The target is the translation initiation factor SUI1 from Colwelliaceae, or possibly one domain of it. Its site combines a lysine-bearing helix, a glycine-rich loop leading into a strand, and a second, positively charged loop.

Target sequence: MKQDNNAQTITASDGFAKVRRETKGRKGKGVITISGLGLDVKALKELATKLKKTCGTGGSVVGEVIEVQGDKREQIKQVLESNGFKVKFVGG

The starting design, an 88-residue helical minibinder: SEGEDVLDDALSFAGELYREVARRPEDADRLLRMARAFKERAERRFRRLLREGKIDAEEARRDAARMAESMDSLIRVLREVRRALERQ

In silico complex, binder last:
């Protein structure tokens, strides 16, 4: 019998992890948001931890979005790609 | 805001400890104690700011939740590193 954990169902996306640079509201320190991952909350938190460890920065999971402090778009892209995601930089 | 300052301090602190444990995994137990103490102090800072009227309840809840999530992730990693060293 196969267990289907629907509470953790991956949200559909256009096939791209979307990486956005945000600068407002954080004294201009910069935060990268990552959306469109289609992961359940447990997998989101695991991926977020990998990102924080690799980038050496803080961050959090908010809803279905990962926030990573700083401006390390290329490191984030590399981690996401090594975890099987196609990556699109969006916004400014 | 002073609430955003508490959050930003915690995120910066977490980043420092991620970098430190990567360089020196044998420090994991000490870093874990530091992380727990920092989280407790940050929680007290939020409560003080709320009591003094410097942030409102929604801001306090939002920023404290983000702080707690970030610190809990760090603490979990530090515990995992410590546990791995104990098995060596």
């Amino acid at each position: 019998m196969k267990q289907d954990n629907n509470a953790q169902t991956i949200t559909a996306s256009d096939g791209f992890a979307k990486v956005r640079r945000e600068t407002k509201g954080r004294k201009g320190k910069g935060v990268i948001t990552i959306s469109g991952l289609g992961l359940d909350v447990k997998a989101l938190k695991e991926l977020a931890t990998k990102l924080k460890k690799t980038c050496g920065t803080g961050g959090s999971v908010v809803g279905e979005v990962i926030e990573v402090q700083g401006d390390k778009r290329e490191q984030i892209k590399q981690v996401l790609e090594s975890n099987g995601f196609k990556v699109k930089f969006v916004g400014g | 805001s002073e609430g955003e300052d508490v959050l930003d301090d915690a995120l910066s602190f977490a980043g420092e400890l991620y970098r430190e444990v990567a360089r020196r995994p044998e420090d994991a137990d000490r870093l874990l104690r530091m992380a727990r103490a920092f989280k407790e102090r940050a929680e007290r800072r939020f409560r003080r700011l709320l009591r003094e009227g410097k942030i409102d309840a929604e801001e306090a809840r939002r920023d404290a939740a983000r702080m707690a999530e970030s610190m809990d992730s760090l603490i979990r990693v530090l515990r995992e590193v410590r546990r791995a060293l104990e098995r060596q």

All structures here are computed models, and all binding outcomes are predictions rather than measurements. Each trial alters the current lead, the best design so far. Residues belong to the binder unless marked as the target's.

Trial 1 makes Glu4→Pro near the start of helix 1, where the glutamate has no steady target contact. Would this variant be expected to bind better or worse than the starting design?

Prediction: Worse, with no reliable placement on the target. Contacts do not explain this, though proline may disturb the start of the helix.

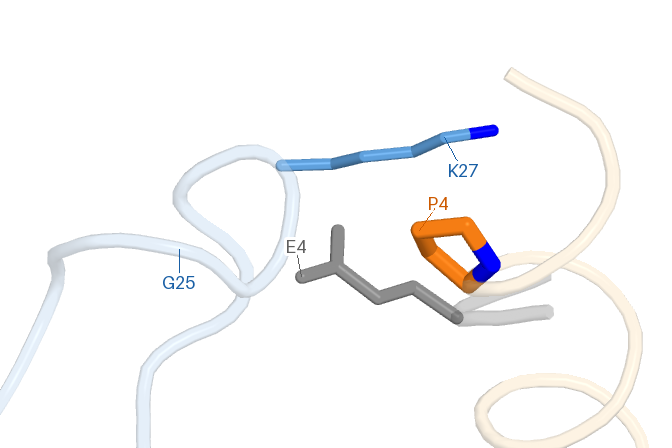
Glu4→Pro overlaid on the earlier pose near target Gly25 and Lys27, with the old side chain gray, the new one orange and target residues blue. Throughout, dashed lines are the polar contacts of just the one model drawn; the text follows the consensus of the predictions, so the two can differ.

Trial 2 pairs Ser12→Asp in helix 1 with Glu69→Asp in helix 3. The serine grazes target Gln69, and the glutamate rests on target Ser60. Is this variant predicted to bind more tightly than the current lead?

Prediction: Yes, and both mutations carry forward. Asp12 forms a salt bridge with target Lys29, while Asp69 forms one with target Lys45 and hydrogen-bonds to the backbone of target Val61. Tyr18 gains contact with target Gly56, and Leu11 loses its backbone hydrogen bond to target Gly58. Pairing acids with lysines probably helps, but the credit cannot be divided.

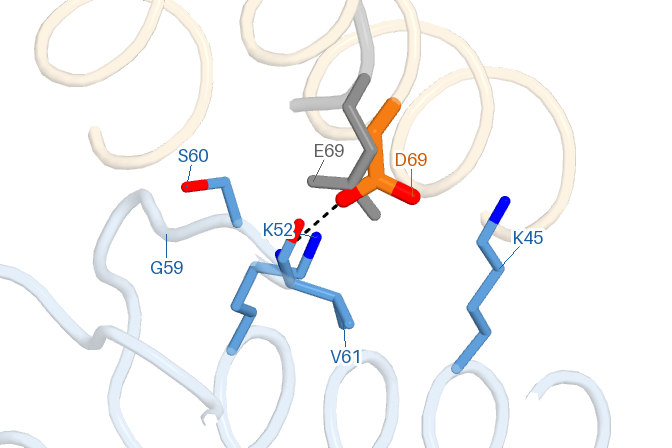
Glu69→Asp with target Lys45, Lys52, Gly59, Ser60 and Val61.

Trial 3 makes Leu11→Glu and Gly15→Lys in helix 1. The leucine packs against target Gly58, Gly59 and Gln69, and the glycine skims target Gly56, Thr57 and Gly58. Does the pair compromise predicted binding?

Prediction: Yes, severely, and no dependable complex emerges. Glutamate may bury a charge, lysine may crowd the loop, or both.

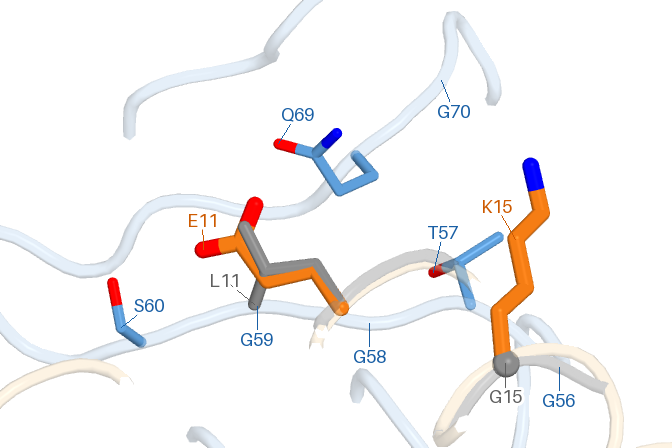
Leu11→Glu and Gly15→Lys overlaid on the earlier pose near target Gly56 through Ser60 and Gln69.

Trial 4 makes Leu11→Ile, altering that same packing against target Gly58, Gly59 and Gln69. Would modelled binding be better or worse?

Prediction: Worse. Isoleucine keeps target Gly58 and Gln69 but misses target Gly59, and Tyr18 loses target Gly56. Branching close to the backbone may fit this flat surface less well.

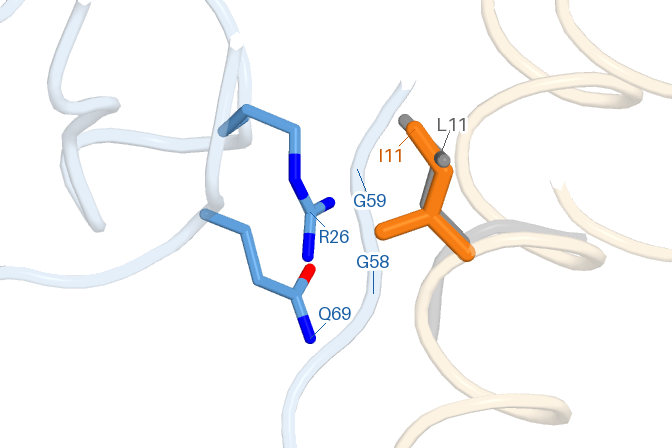
Leu11→Ile with target Arg26, Gly58, Gly59 and Gln69.

Trial 5 makes Asp5→Glu in helix 1, where the current lead has no persistent target contact. Is the variant expected to bind more tightly?

Prediction: No, far more weakly, and its position becomes uncertain. The contacts offer no explanation for so large an effect.

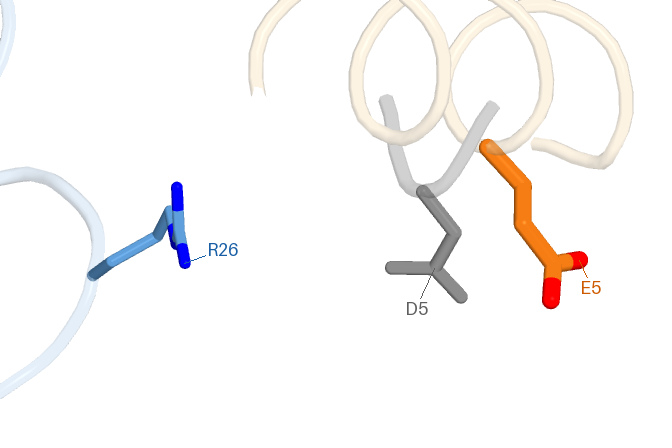
Asp5→Glu near target Arg26.

Trial 6 makes Ser73→Asn in helix 3. The serine hydrogen-bonds to target Thr49 and Lys52 and sits against that threonine. Does the mutation compromise predicted binding?

Prediction: Yes, greatly, leaving no trustworthy pose. The neutral amide may be unable to replace the hydroxyl's hydrogen bonds in this geometry.

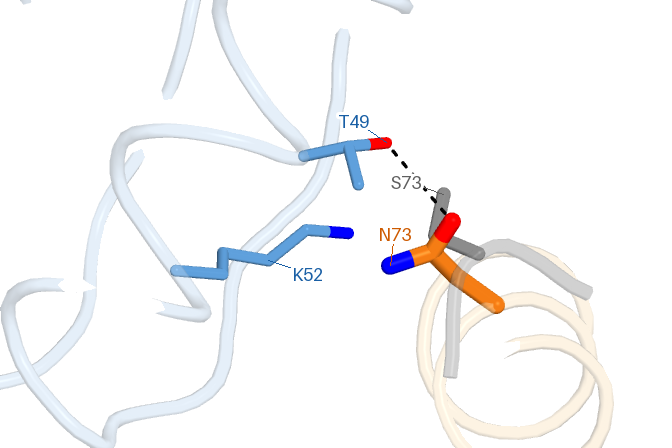
Ser73→Asn with target Thr49 and Lys52.

Trial 7 makes Arg19→Ser in helix 1. The arginine lies against target Gly56 and hydrogen-bonds to its backbone. Would the variant be expected to bind better or worse?

Prediction: Much worse, with no settled placement. Serine is probably too short to reach the loop's backbone.

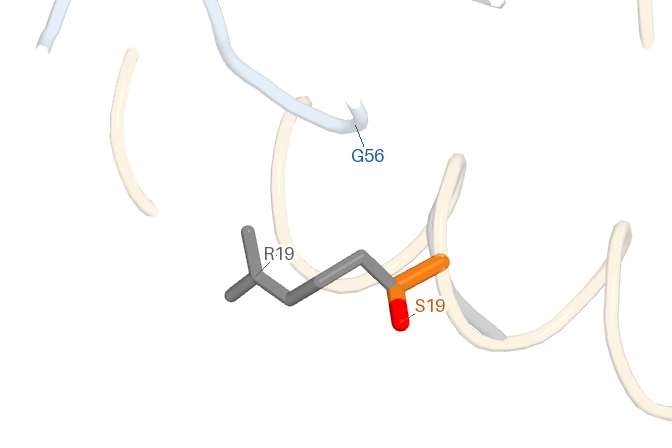
Arg19→Ser overlaid on the earlier pose near target Gly56.

Trial 8 combines Leu11→Met with Ala57→Glu in helix 3. The leucine covers target Gly58, Gly59 and Gln69, while the alanine has no steady target contact. Is predicted binding tighter?

Prediction: Yes, and both mutations enter the current lead. Met11 packs against target Gly59 and Gln69, and Glu57 makes no lasting contact. Methionine's flexibility or the added negative charge could help, but the contacts show no clear cause.

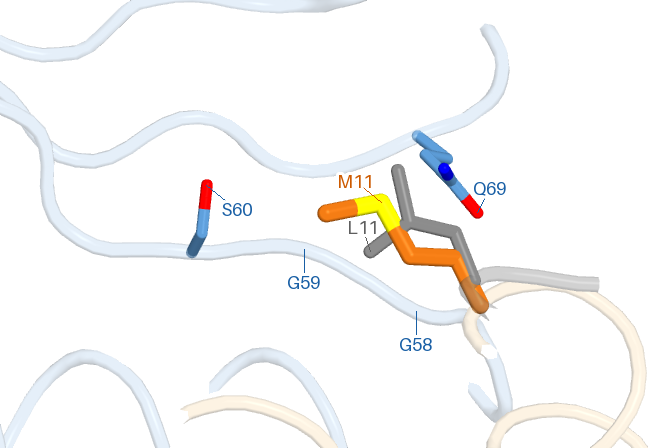
Leu11→Met with target Gly58, Gly59, Ser60 and Gln69.

Trial 9 makes Gly15→Asp and Arg19→Ala. The glycine lightly touches target Gly56 through Gly58, and the arginine bonds to the backbone of target Gly56. Does the pair compromise modelled binding?

Prediction: Yes, heavily, and the model finds no convincing pose. Losing the arginine could suffice, as trial 7 suggests, so the aspartate's share is unknown.

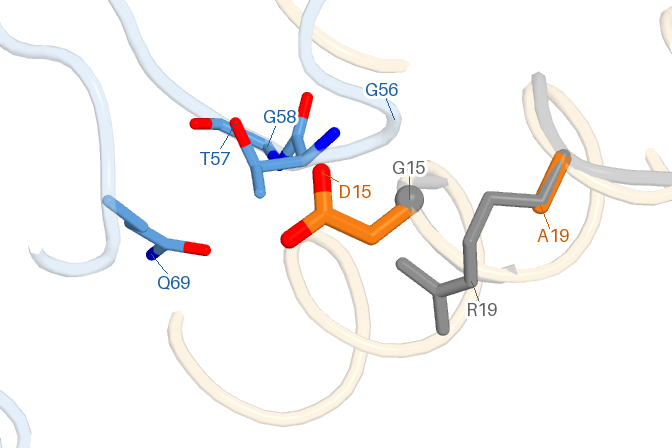
Gly15→Asp and Arg19→Ala overlaid on the earlier pose near target Gly56, Thr57, Gly58 and Gln69.

Trial 10 makes Met11→Arg and Asp69→Gln. The methionine contacts target Gly59 and Gln69, and the aspartate pairs with target Lys45. Would predicted binding be better or worse?

Prediction: Far worse, without a reliable complex. One mutation puts charge into a packing position and the other removes a salt bridge partner, so either could be responsible.

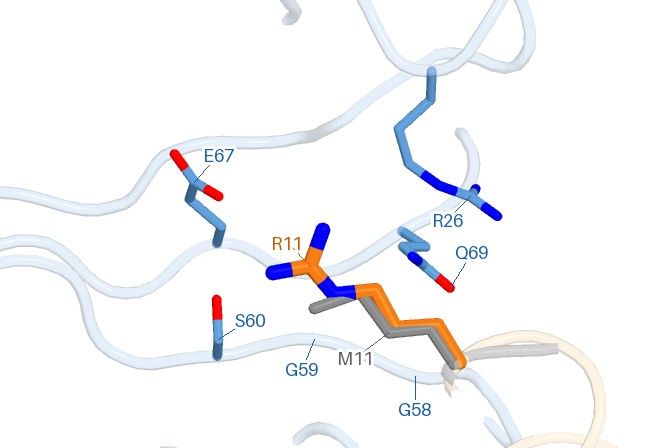
Met11→Arg overlaid on the earlier pose near target Arg26, Gly58, Gly59, Ser60 and Gln69.

Trial 11 makes Gly15→His, where the glycine brushes target Gly56, Thr57 and Gly58. Is this variant expected to bind more tightly than the current lead?

Prediction: No, much more weakly, and it cannot be placed with confidence. The ring probably needs more room than the loop allows.

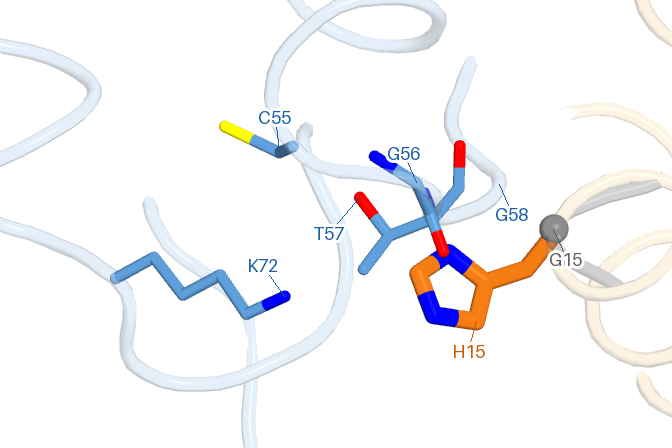
Gly15→His overlaid on the earlier pose near target Cys55 through Gly58 and Lys72.

Trial 12 makes Met11→Gln and Ser73→Thr. The methionine rests on target Gly59 and Gln69, and the serine hydrogen-bonds to target Thr49 and Lys52. Do these mutations compromise predicted binding?

Prediction: Yes, badly, and the pose is unresolved. Glutamine may be too polar for the packing site, or threonine's methyl group may misalign its hydroxyl.

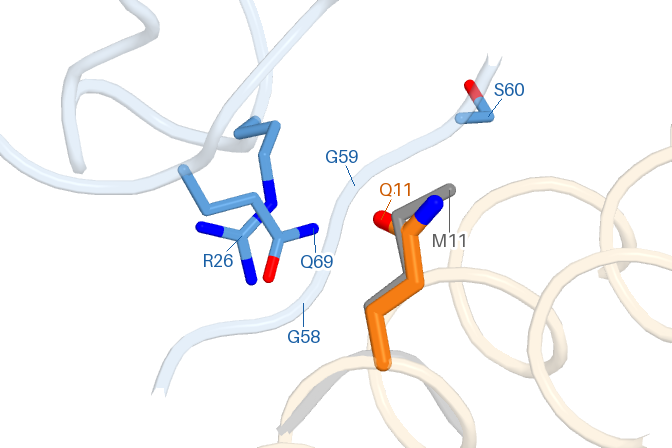
Met11→Gln overlaid on the earlier pose near target Arg26, Gly58, Gly59, Ser60 and Gln69.

Trial 13 makes Asp8→Phe and Met11→Leu in helix 1. The aspartate grazes target Lys27 and Gln69, and the methionine packs against target Gly59 and Gln69. Would modelled binding be better or worse?

Prediction: Neither; it is about the same, so the current lead stays. Phe8 lies against target Arg26. Leu11 keeps methionine's contacts and adds packing and a backbone hydrogen bond with target Gly58. Both hydrophobic residues seem workable at position 11, although the two mutations could offset each other.

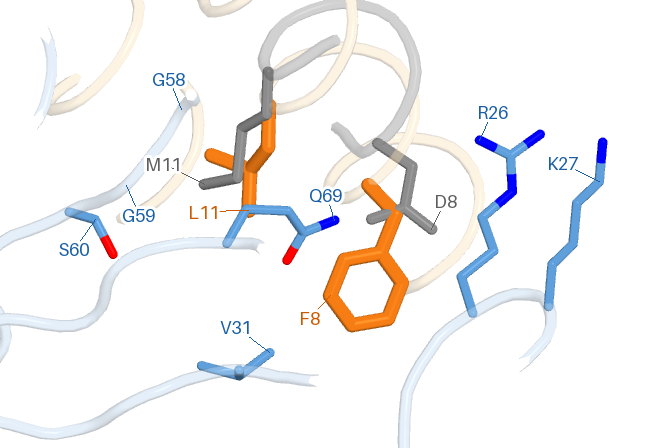
Asp8→Phe and Met11→Leu with target Arg26, Lys27, Gly58, Gly59 and Gln69.

Trial 14 makes Asp8→Tyr and Gly15→Ser. The aspartate only brushes target Lys27 and Gln69, as the glycine does target Gly56 through Gly58. Is predicted binding tighter?

Prediction: No, it is weaker. Tyr8 meets target Arg26, and Ser15 touches target Thr57 and hydrogen-bonds to the backbone of target Gly58. Tyr18 gains target Thr57, but Arg19 loses its packing against target Gly56. Even serine may shift the helix against the loop, though the tyrosine could also be responsible.

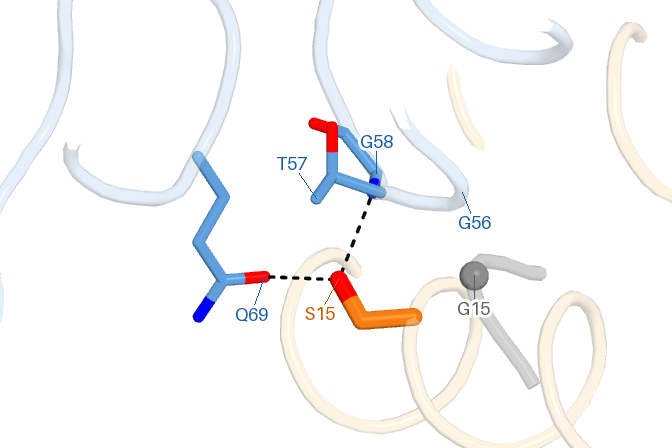
Gly15→Ser with target Gly56, Thr57, Gly58 and Gln69.

Trial 15 makes Asp5→Met and Asp12→Glu. In the current lead, these aspartates form salt bridges with target Lys27 and Lys29, respectively. Does the pair compromise expected binding?

Prediction: No, it roughly matches the current lead, which is kept. Met5 has no steady contact, Glu12 just reaches target Gln69, and Asp69 gains packing against target Ser60. Both salt bridges disappear, suggesting that these exposed pairings are dispensable.

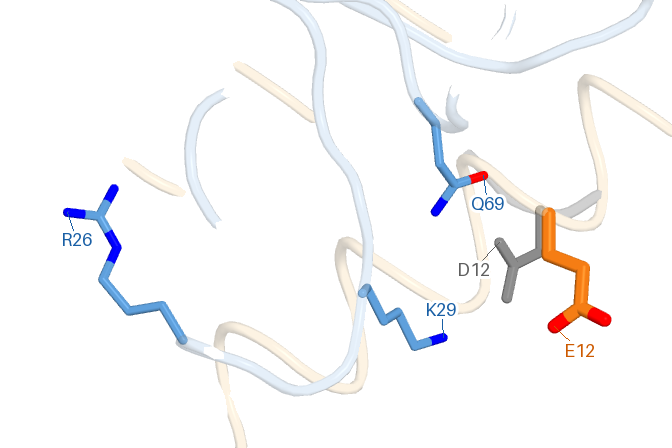
Asp12→Glu with target Arg26, Lys29 and Gln69.

Trial 16 makes Asp8→Glu and Tyr18→Gly in helix 1. The aspartate skims target Lys27 and Gln69, while the tyrosine lies against target Lys52 and Lys53. Would predicted binding be better or worse?

Prediction: Much worse, with no credible pose. Glycine removes a ring that covers the lysines' hydrocarbon stems and may loosen the helix. That is the likelier cause, but it is not tested alone.

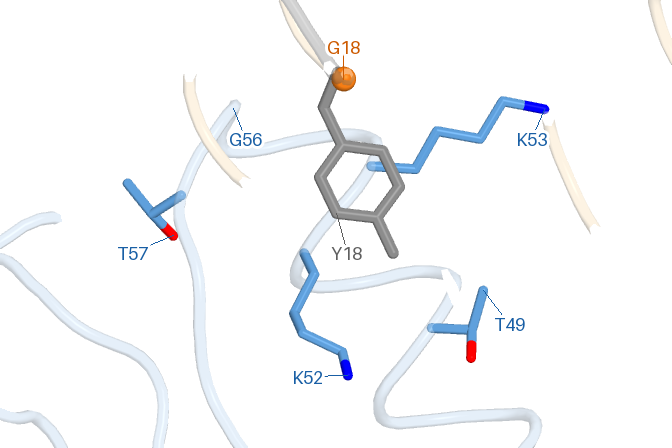
Tyr18→Gly overlaid on the earlier pose near target Thr49, Lys52, Lys53, Gly56 and Thr57.

Trial 17 makes Gly15→Leu, where the glycine lightly touches target Gly56, Thr57 and Gly58. Is the variant expected to bind more tightly?

Prediction: No, far more weakly, and its placement is unreliable. Since histidine fares similarly, the likely obstacle is bulk rather than polarity.

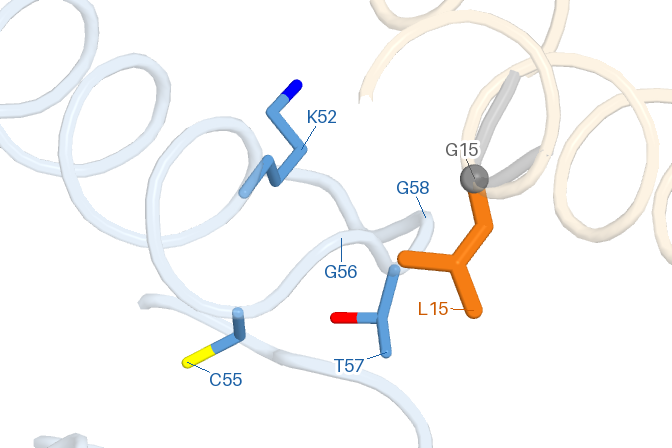
Gly15→Leu overlaid on the earlier pose near target Lys52 and Cys55 through Gly58.

Trial 18 makes Ser73→Asp, replacing the hydroxyl that hydrogen-bonds to target Thr49 and Lys52. Does this compromise predicted binding?

Prediction: No, it is a large improvement and becomes the current lead. Asp73 hydrogen-bonds to and packs against target Thr49, and forms a salt bridge with target Lys52. Met11 gains contact with target Gly58, and Asp69 with target Ser60. Similarly sized asparagine fares poorly in an earlier lead, so the negative charge probably makes the difference.

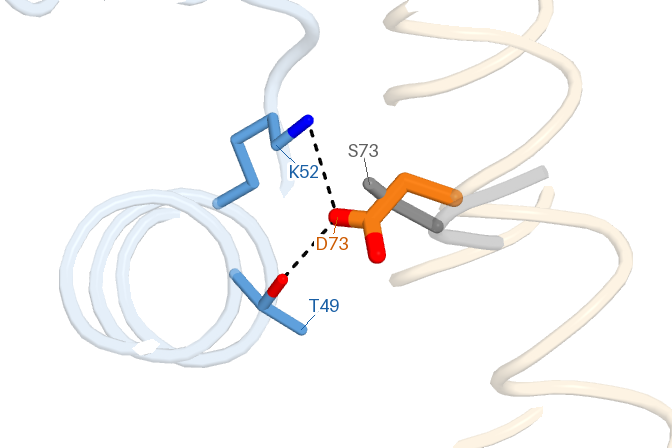
Ser73→Asp with target Thr49 and Lys52.

The best design overall carries Leu11→Met, Ser12→Asp, Ala57→Glu, Glu69→Asp and Ser73→Asp. It is predicted to bind far better than the starting design, with a confidently modelled interface.

Final sequence: SEGEDVLDDAMDFAGELYREVARRPEDADRLLRMARAFKERAERRFRRLLREGKIDEEEARRDAARMADSMDDLIRVLREVRRALERQ

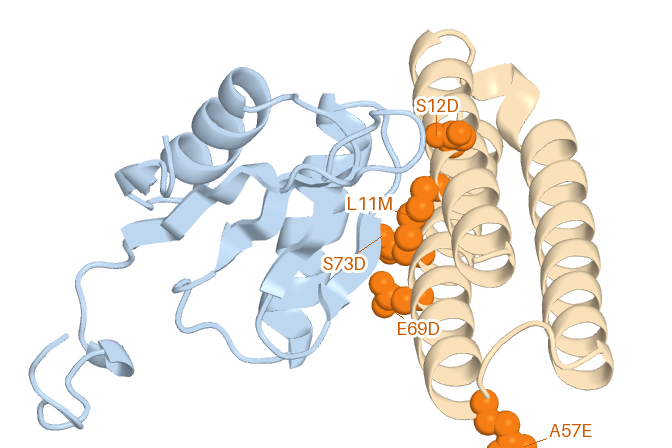
The final complex, with the target pale blue, the binder pale orange and side chains that differ from the start as orange spheres.

Against this target, the predictions favor short acids on helix 3 facing the target's lysines. The clearest case is Asp73, beside target Thr49 and Lys52. Asp69, at target Lys45 and the Val61 backbone, has support only from paired mutations. Several untested positions complete this face: Arg66 pairs with target Glu67, Ser70 bonds to the backbone of target Gly59, Arg76 bonds to target Thr49, and Val77 packs against target Lys53.

On helix 1, the predictions favor methionine or leucine at 11, glycine at 15 to leave room for the target's loop, and the reach of Arg19 to the backbone of target Gly56. The ring of Tyr18 over target Lys52 and Lys53 also appears worth keeping. Salt bridges from Asp5 and Asp12 to the target's basic loop seem optional.

The predictions argue against bulk at 15, shortening Arg19, isoleucine at 11 and asparagine at 73, and less certainly against polar or charged residues at 11 and threonine at 73. Proline at 4 and glutamate at 5 are also disfavored, for reasons the contacts do not reveal.